# A Helical Minibinder Against a GNAT Acetyltransferase Domain

A proline in a helix lay at the heart of the modelled binding site on the target, an acetyltransferase (GNAT) domain-containing protein from Bacteroidota. Both helices of a 64-residue minibinder met its ring. All structures and binding effects described here were predictions, obtained by modelling and scoring interfaces rather than by experiment.

Target sequence: MLFRETQVTDIPQLSKVRLSVQENRLSNPALVTAQHYHDYLSRRGKGWLCEVGGTVVGFAIADLQDHSIWALFVHPDYQGQGIGKRLHDLLLRWYFQQTRHAIWLSTGPGTRAAAFYRRQGWHETGRTKSGKIRFEREAD

Starting binder sequence: MEDEEDEFREFGQFVRDMAEIIRQHPNASRRELRRAFRTALELQNDAAGRAREAFARWLRGEDQ

The predicted pose of the binder on its target:
Amino acid sequence: MLFRETQVTDIPQLSKVRLSVQENRLSNPALVTAQHYHDYLSRRGKGWLCEVGGTVVGFAIADLQDHSIWALFVHPDYQGQGIGKRLHDLLLRWYFQQTRHAIWLSTGPGTRAAAFYRRQGWHETGRTKSGKIRFEREAD
Amino acid sequence: MEDEEDEFREFGQFVRDMAEIIRQHPNASRRELRRAFRTALELQNDAAGRAREAFARWLRGEDQ
Repeated sequence: MLFRETQVTDIPQLSKVRLSVQENRLSNPALVTAQHYHDYLSRRGKGWLCEVGGTVVGFAIADLQDHSIWALFVHPDYQGQGIGKRLHDLLLRWYFQQTRHAIWLSTGPGTRAAAFYRRQGWHETGRTKSGKIRFEREAD
Repeated sequence: MEDEEDEFREFGQFVRDMAEIIRQHPNASRRELRRAFRTALELQNDAAGRAREAFARWLRGEDQ
């Protein structure tokens, strides 16, 4: 199991992981394009991934312009192994080295992701227009 | 639900977008490039397969 920073050549595998998850599914896969991944990885922020035997099984992407976790996903077959926590911790360490600004995210109510963020010390601050829970976290 | 045809069109654009992105990053290794394009083509083929199956079901009257 290998953790590393993402590269633009990883984008197809990131998309494959994103499309594999059962929670927070995209209503239309076309809403997230290769160019979106490229913008977040090259200009707006940074990404990390976990690979097993050359296959990406999880990733996280920070958005330094919007002060958010833009993506944090683990392939269903690899959930429950601490991969999400490690990606989360890598992302937050980098993010708070760049800025002291609080970081936010949103995720569906009643999901494993929502429970995960509560356990990681995120505070619920409201709901988005789509009904997702908004979480925020400050620098330690 | 859709729109498997729309998914197929969007993953075709995905492959084209990846080609442009890779041209902007010429230092990627041959192995990285091969994996990137293989995975992108797999995504496109999966979308095409879903669209074909939905059409076949429609032809048989199994899916409205």

Each trial made substitutions in the reference, the best binder up to that point, and was judged against it.

## The edge of helix 1

Trial 1 made E10Q, where binder Glu10 had rested against Ala30 in a target loop. The substitution was predicted to be beneficial, and the variant became the reference. Gln10 kept the same contact, so the gain may have come from removing a negative charge while preserving size and polarity.

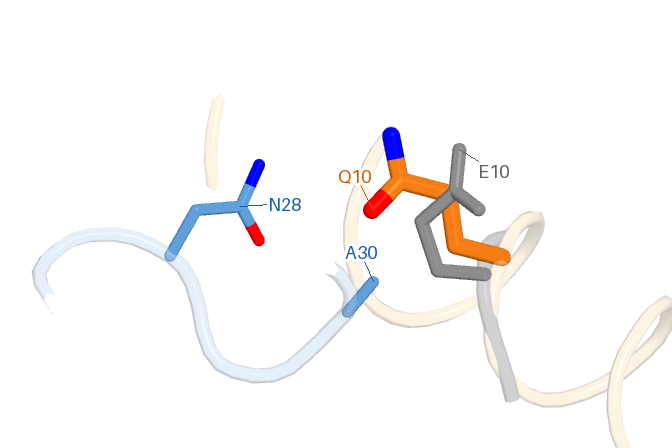
E10Q near target Asn28 and Ala30, with the old side chain in gray, the new one in orange and target residues in blue. Dashes in these pictures mark polar contacts in a single prediction; the text follows the consensus of the predictions, so the two can differ.

Trial 2 made Q10M+Q24M. Binder Gln10 had lain against target Ala30, and Gln24 had grazed target His38. The pair was predicted to impair binding severely and was rejected. No reliable bound arrangement emerged. Methionine may have suited these polar positions poorly, but neither substitution was tested alone.

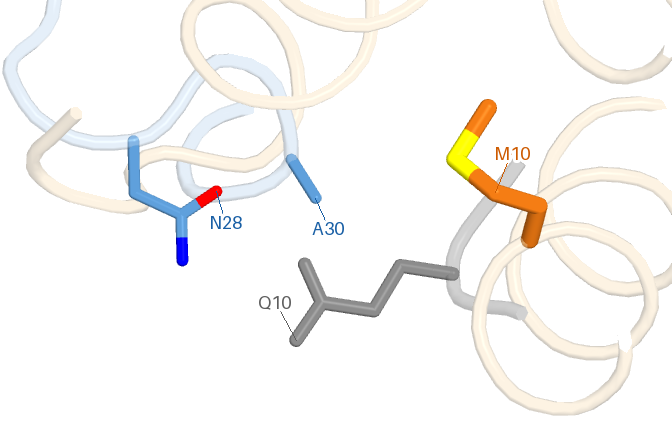
Q10M overlaid on the reference pose, with target Asn28 and Ala30.

## The start of helix 2

Trial 3 made E32A+L33A beside target Thr9, which binder Glu32 had contacted and Leu33 had only brushed. The variant was far superior by the score and became the reference. The alanines reproduced the old contacts, which therefore did not explain the gain. Less bulk, a lost negative charge or alanine's preference for helices could each have helped, and the credit belonged to the pair.

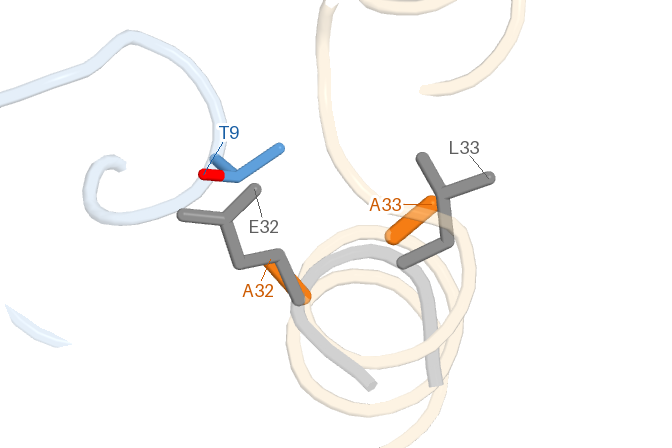
E32A+L33A beside target Thr9.

## Helix 1 and the connecting loop

Trial 4 made E7L+H25I. Binder Glu7 had touched target Pro29, while His25, in the binder's loop, had lain against target Val8 and hydrogen-bonded to target His38. The pair was predicted to be strongly deleterious and was discarded. The binder could not be placed with confidence. An isoleucine side chain cannot form that hydrogen bond, a plausible cause that this trial could not separate from E7L.

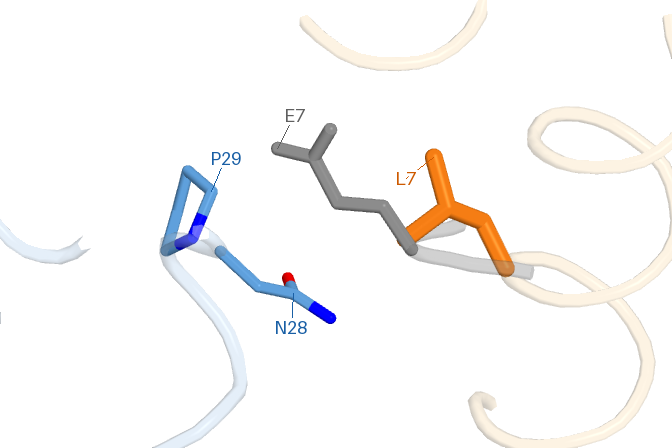
E7L overlaid on the reference pose, with target Asn28 and Pro29.

Trial 5 made D6E+F11Q. Binder Asp6 had no lasting partner, whereas Phe11 had covered target Pro29 and Ala30. The combination was predicted to be neutral, and the reference stood. Gln11 only skimmed target Leu19, Glu6 stayed free, and binder Glu7 lost contact with target Pro29. The aromatic contact with this target loop thus appeared dispensable.

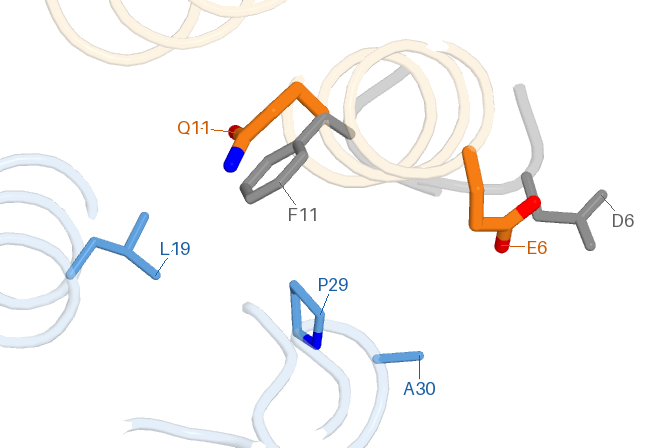
D6E+F11Q with target Leu19, Pro29 and Ala30.

## The proline contact and its periphery

Trial 6 made A36Y, where the methyl group of binder Ala36 had sat against target Thr9 and Pro12. It was predicted to weaken binding greatly and was dropped. Modelling gave no dependable complex. Helix 2 probably approached the target too closely here to accommodate an aromatic ring.

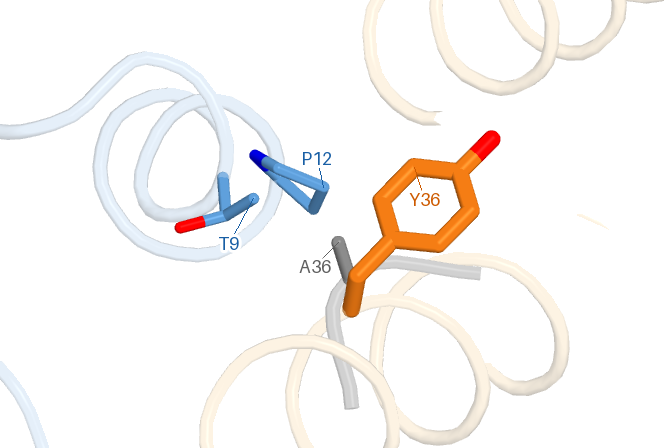
A36Y with target Thr9 and Pro12.

Trial 7 made D6E+F37M at binder positions that had no consistent contact with the target. The variant was level by the score and was not adopted. Neither new side chain engaged the target, which probably explained the result, although binder Asp17 lost its contact with target Gln35.

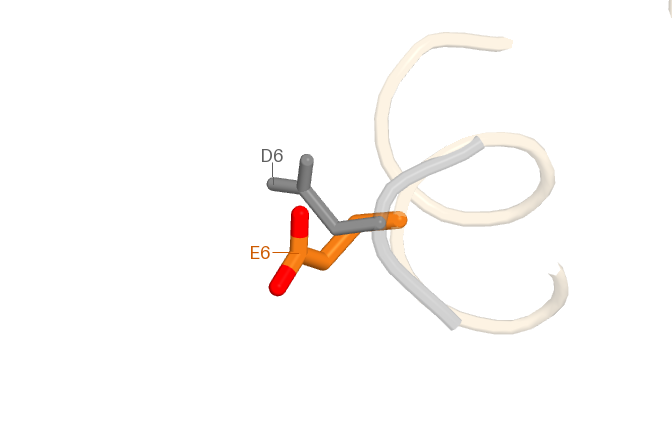
D6E, with no target residue near enough to be drawn.

Trial 8 made M18V+R35K. Binder Met18 had spanned target Ile11, Pro12 and Ala34, and Arg35 had brushed target Gln13 and Gly54. The pair was predicted to be neutral and was not kept. Val18 reached only target Pro12, while Lys35 hydrogen-bonded to the backbone of target Gly54. Binder Phe11, Asp17 and Leu43 lost contact with target Ala30, Gln35 and Pro12, respectively. The new bond may have offset the thinner packing, or both may have mattered little.

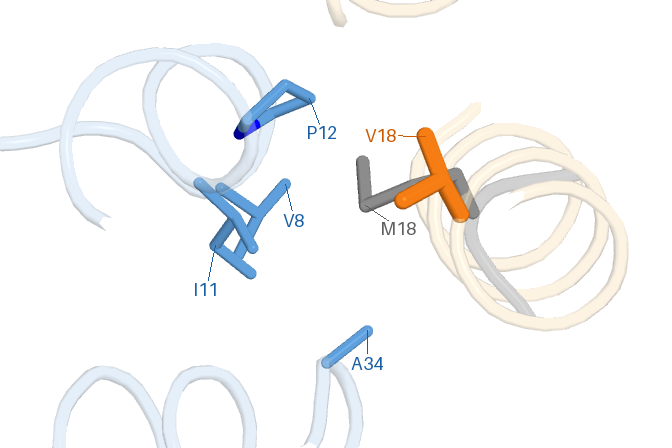
M18V with target Val8, Ile11, Pro12 and Ala34.

Trial 9 made F37M alone, at a phenylalanine with no steady target partner. Predicted binding was essentially unchanged, so the reference remained. Met37 also stayed out of the interface, although binder Phe11 slipped off target Ala30. Another hydrophobic side chain apparently served equally well.

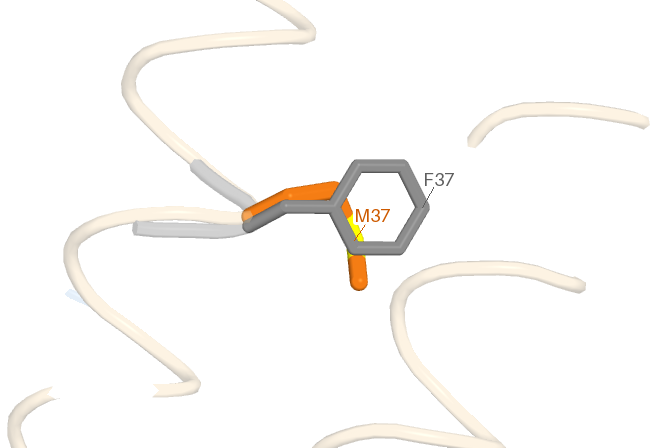
F37M, with no target residue within drawing range.

## The face of helix 1

Trial 10 made D6E alone, where binder Asp6 had lain outside the interface. It was predicted to be neutral and was not carried forward. Glu6 found no partner either, as might be expected when the same charge was extended by only a methylene group.

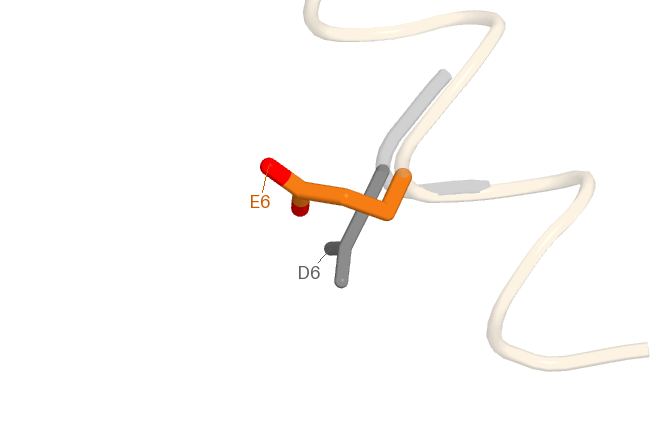
D6E, with no target residue close enough to appear.

Trial 11 made Q10S, shortening the binder glutamine that had touched target Ala30. The variant was equivalent by the score, and Gln10 was retained. Ser10 met target Pro29 instead, while binder Phe14 gained target Ile11 and binder Phe11 lost target Ala30. Taken with the earlier trials, this suggested that an uncharged polar group mattered more here than length.

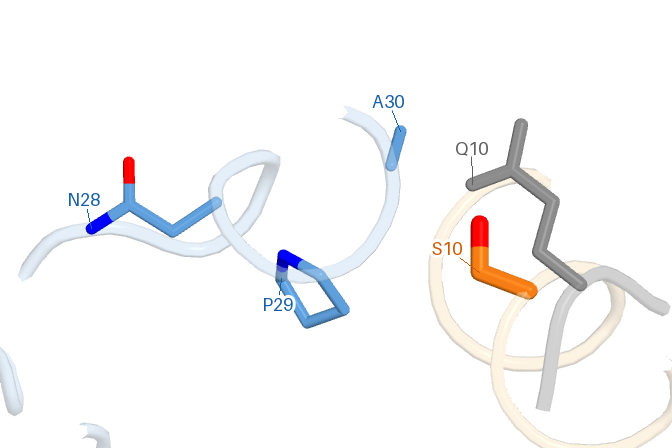
Q10S with target Asn28, Pro29 and Ala30.

Trial 12 made F14W+R35I. Binder Phe14 had nestled among target Pro12, Ser15, Thr33 and Ala34, and Arg35 had lightly touched target Gln13 and Gly54. The variant was inferior by the score and was set aside. Trp14 kept the old contacts, added target Ile11 and Tyr37, and hydrogen-bonded to the backbone of target Val32. However, Ile35 only grazed target Gln13, and binder His25 traded its hydrogen bond to target His38 for simple packing. The larger ring may have shifted helix 1, though R35I could also have been responsible.

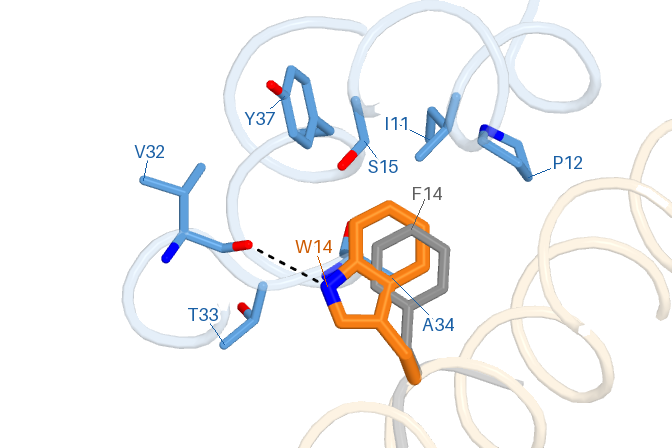
F14W among target Ile11, Pro12, Ser15, Val32, Thr33, Ala34 and Tyr37.

## The middle of helix 2

Trial 13 made A40W+L43K. Binder Ala40 and Leu43 had both bordered target Pro12, and Leu43 had also lain along target Lys16. The pair was predicted to be highly deleterious and was rejected. No trustworthy placement was found. Tryptophan probably crowded the proline, or the new lysine was repelled by target Lys16, and either might have sufficed.

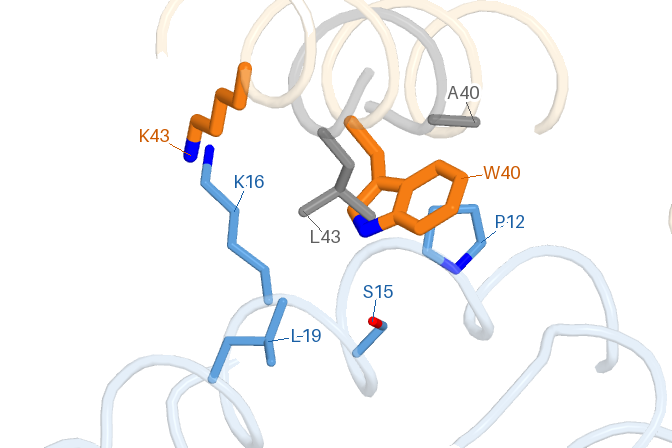
A40W+L43K overlaid on the reference pose, with target Pro12, Ser15, Lys16 and Leu19.

## Along helix 1 to the loop

Trial 14 made F11L+D17H. Binder Phe11 had rested on target Pro29 and Ala30, and Asp17 on target Gln35. Binding was predicted to weaken sharply, so the reference stood. Leu11 held no steady contact, and His17 merely brushed target Ala34. Binder Phe14 gained target Ile11, but binder Glu42 lost its salt bridge to target Lys16, and Leu43 left target Pro12. Because trial 5 had tolerated the loss of Phe11, D17H was the likelier cause, although it was not isolated.

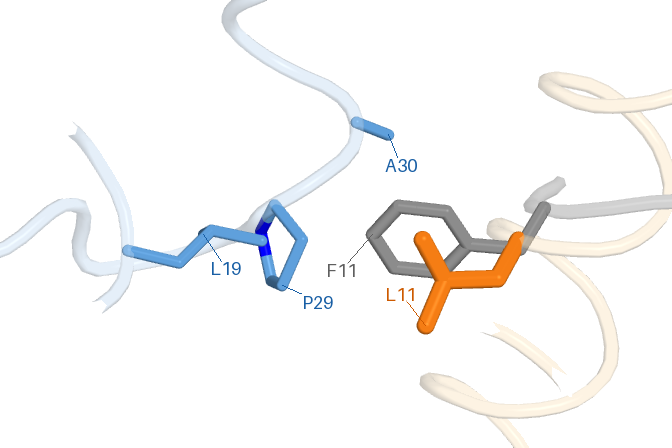
F11L with target Leu19, Pro29 and Ala30.

Trial 15 made H25I alone, replacing the binder histidine that had touched target Val8 and hydrogen-bonded to target His38. The variant was far inferior by the score and was discarded. As in trial 4, no reliable complex emerged, so H25I was sufficient for that effect. The histidine's polar ring probably anchored this end of the interface or helped shape the loop.

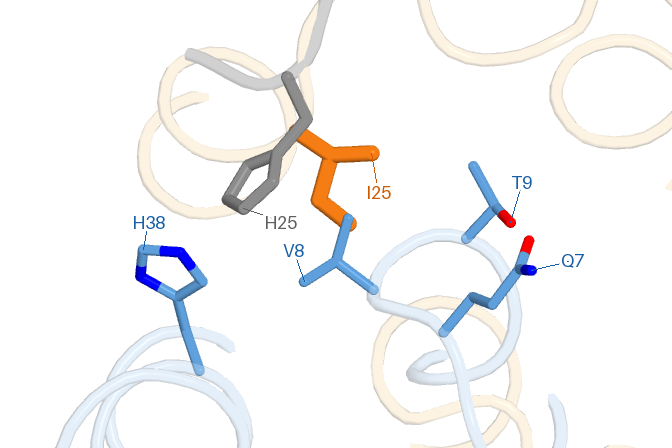
H25I overlaid on the reference pose, with target Gln7, Val8, Thr9 and His38.

Trial 16 made E5L+F11Q. Binder Glu5 had no regular partner, and Phe11 had contacted target Pro29 and Ala30. The pair was predicted to strengthen binding and gave the new reference. Leu5 stayed off the target, and Gln11 skimmed target Leu19 and Leu31. Binder Gln10 moved from target Ala30 to Leu31 and hydrogen-bonded to its backbone, while binder Phe14 gained target Ile11. Binder Glu7 and Leu43 lost target Pro29 and Pro12, respectively. Removing the ring may have let helix 1 settle differently against the target loop. Yet F11Q had been neutral alongside D6E, so Leu5 may have contributed indirectly.

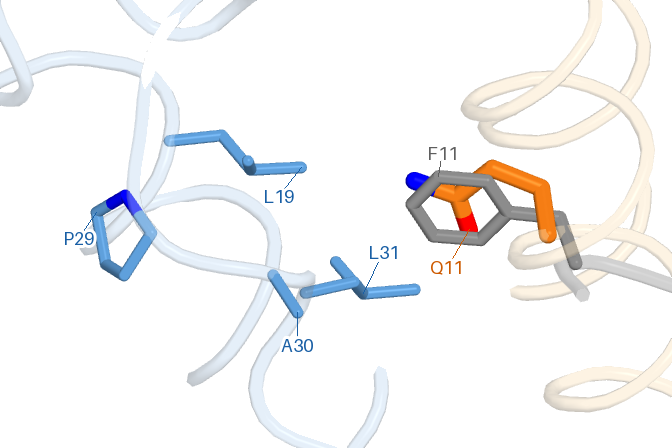
F11Q with target Leu19, Pro29, Ala30 and Leu31.

## Across both helices

Trial 17 made D3Y+A36Q. Binder Asp3 had grazed target Leu26 and Ser27, and Ala36 had fitted against target Thr9 and Pro12. The combination was predicted to impair binding greatly and was not kept. Tyr3 lay on target Leu26, Gln36 retained the alanine's partners, and binder Leu43 reached target Leu19. However, binder Gln10 lost its hydrogen bond, and binder Phe14 and Ala32 lost target Leu31 and Thr9, respectively. Given the result for A36Y, extra bulk at position 36 probably displaced the binder, though D3Y could not be excluded.

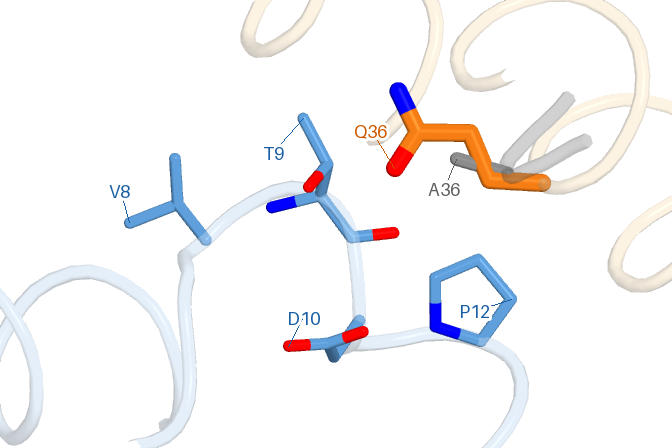
A36Q with target Val8, Thr9, Asp10 and Pro12.

Trial 18 made F14V+E42Q. Binder Phe14 had been surrounded by target Ile11, Pro12, Ser15, Leu31, Thr33 and Ala34, and Glu42 had formed a salt bridge with target Lys16. The pair was predicted to be severely deleterious and was rejected. Val14 scarcely reached target Ala34, Gln42 had no lasting partner, and the hydrogen bond of binder Gln10 disappeared. Valine was probably too small for the patch, and glutamine lacked the charge for the bridge, but their shares remained unresolved.

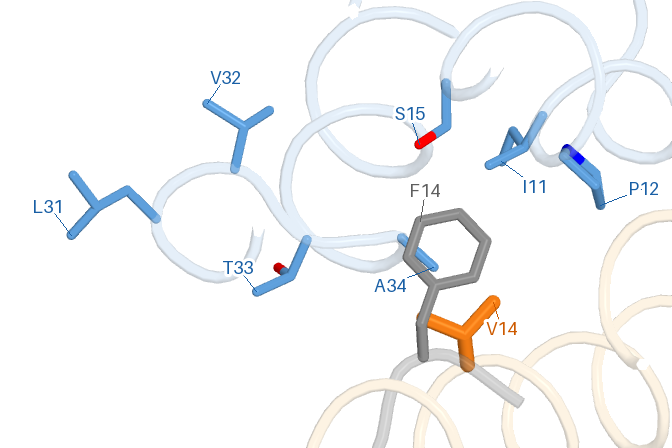
F14V among target Ile11, Pro12, Ser15, Leu31, Val32, Thr33 and Ala34.

## The whole interface

The best design was that of trial 16, carrying E5L+E10Q+F11Q+E32A+L33A. It was far superior to the starting binder by the score, and its interface was predicted with confidence.

Final binder sequence: MEDELDEFRQQGQFVRDMAEIIRQHPNASRRAARRAFRTALELQNDAAGRAREAFARWLRGEDQ

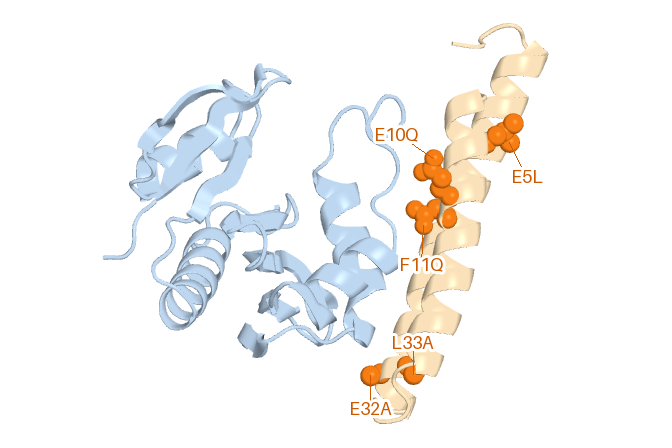
The final complex, with the target in pale blue, the binder in pale orange and side chains that differ from the start as orange spheres.

On binder helix 1, the predictions favored phenylalanine at position 14, between target Pro12 and Ala34, with hydrophobic Met18 and Ile21 continuing the contact toward target Val8 and His38. They favored an uncharged polar residue at position 10, where glutamine could bond to the backbone of target Leu31, and required no ring at position 11. In the binder's loop, they favored His25 hydrogen-bonded to target His38.

On binder helix 2, the preferred pattern was alanine at positions 32, 33, 36 and 40, near target Thr9 and Pro12, followed by acidic Glu42 and hydrophobic Leu43 at target Lys16. The predictions argued most clearly against bulk at binder position 36 and isoleucine at 25. On the weaker evidence of paired substitutions, they also disfavored bulk at 40, positive charge at 43, loss of the acids at 17 and 42, and either shrinking or enlarging Phe14.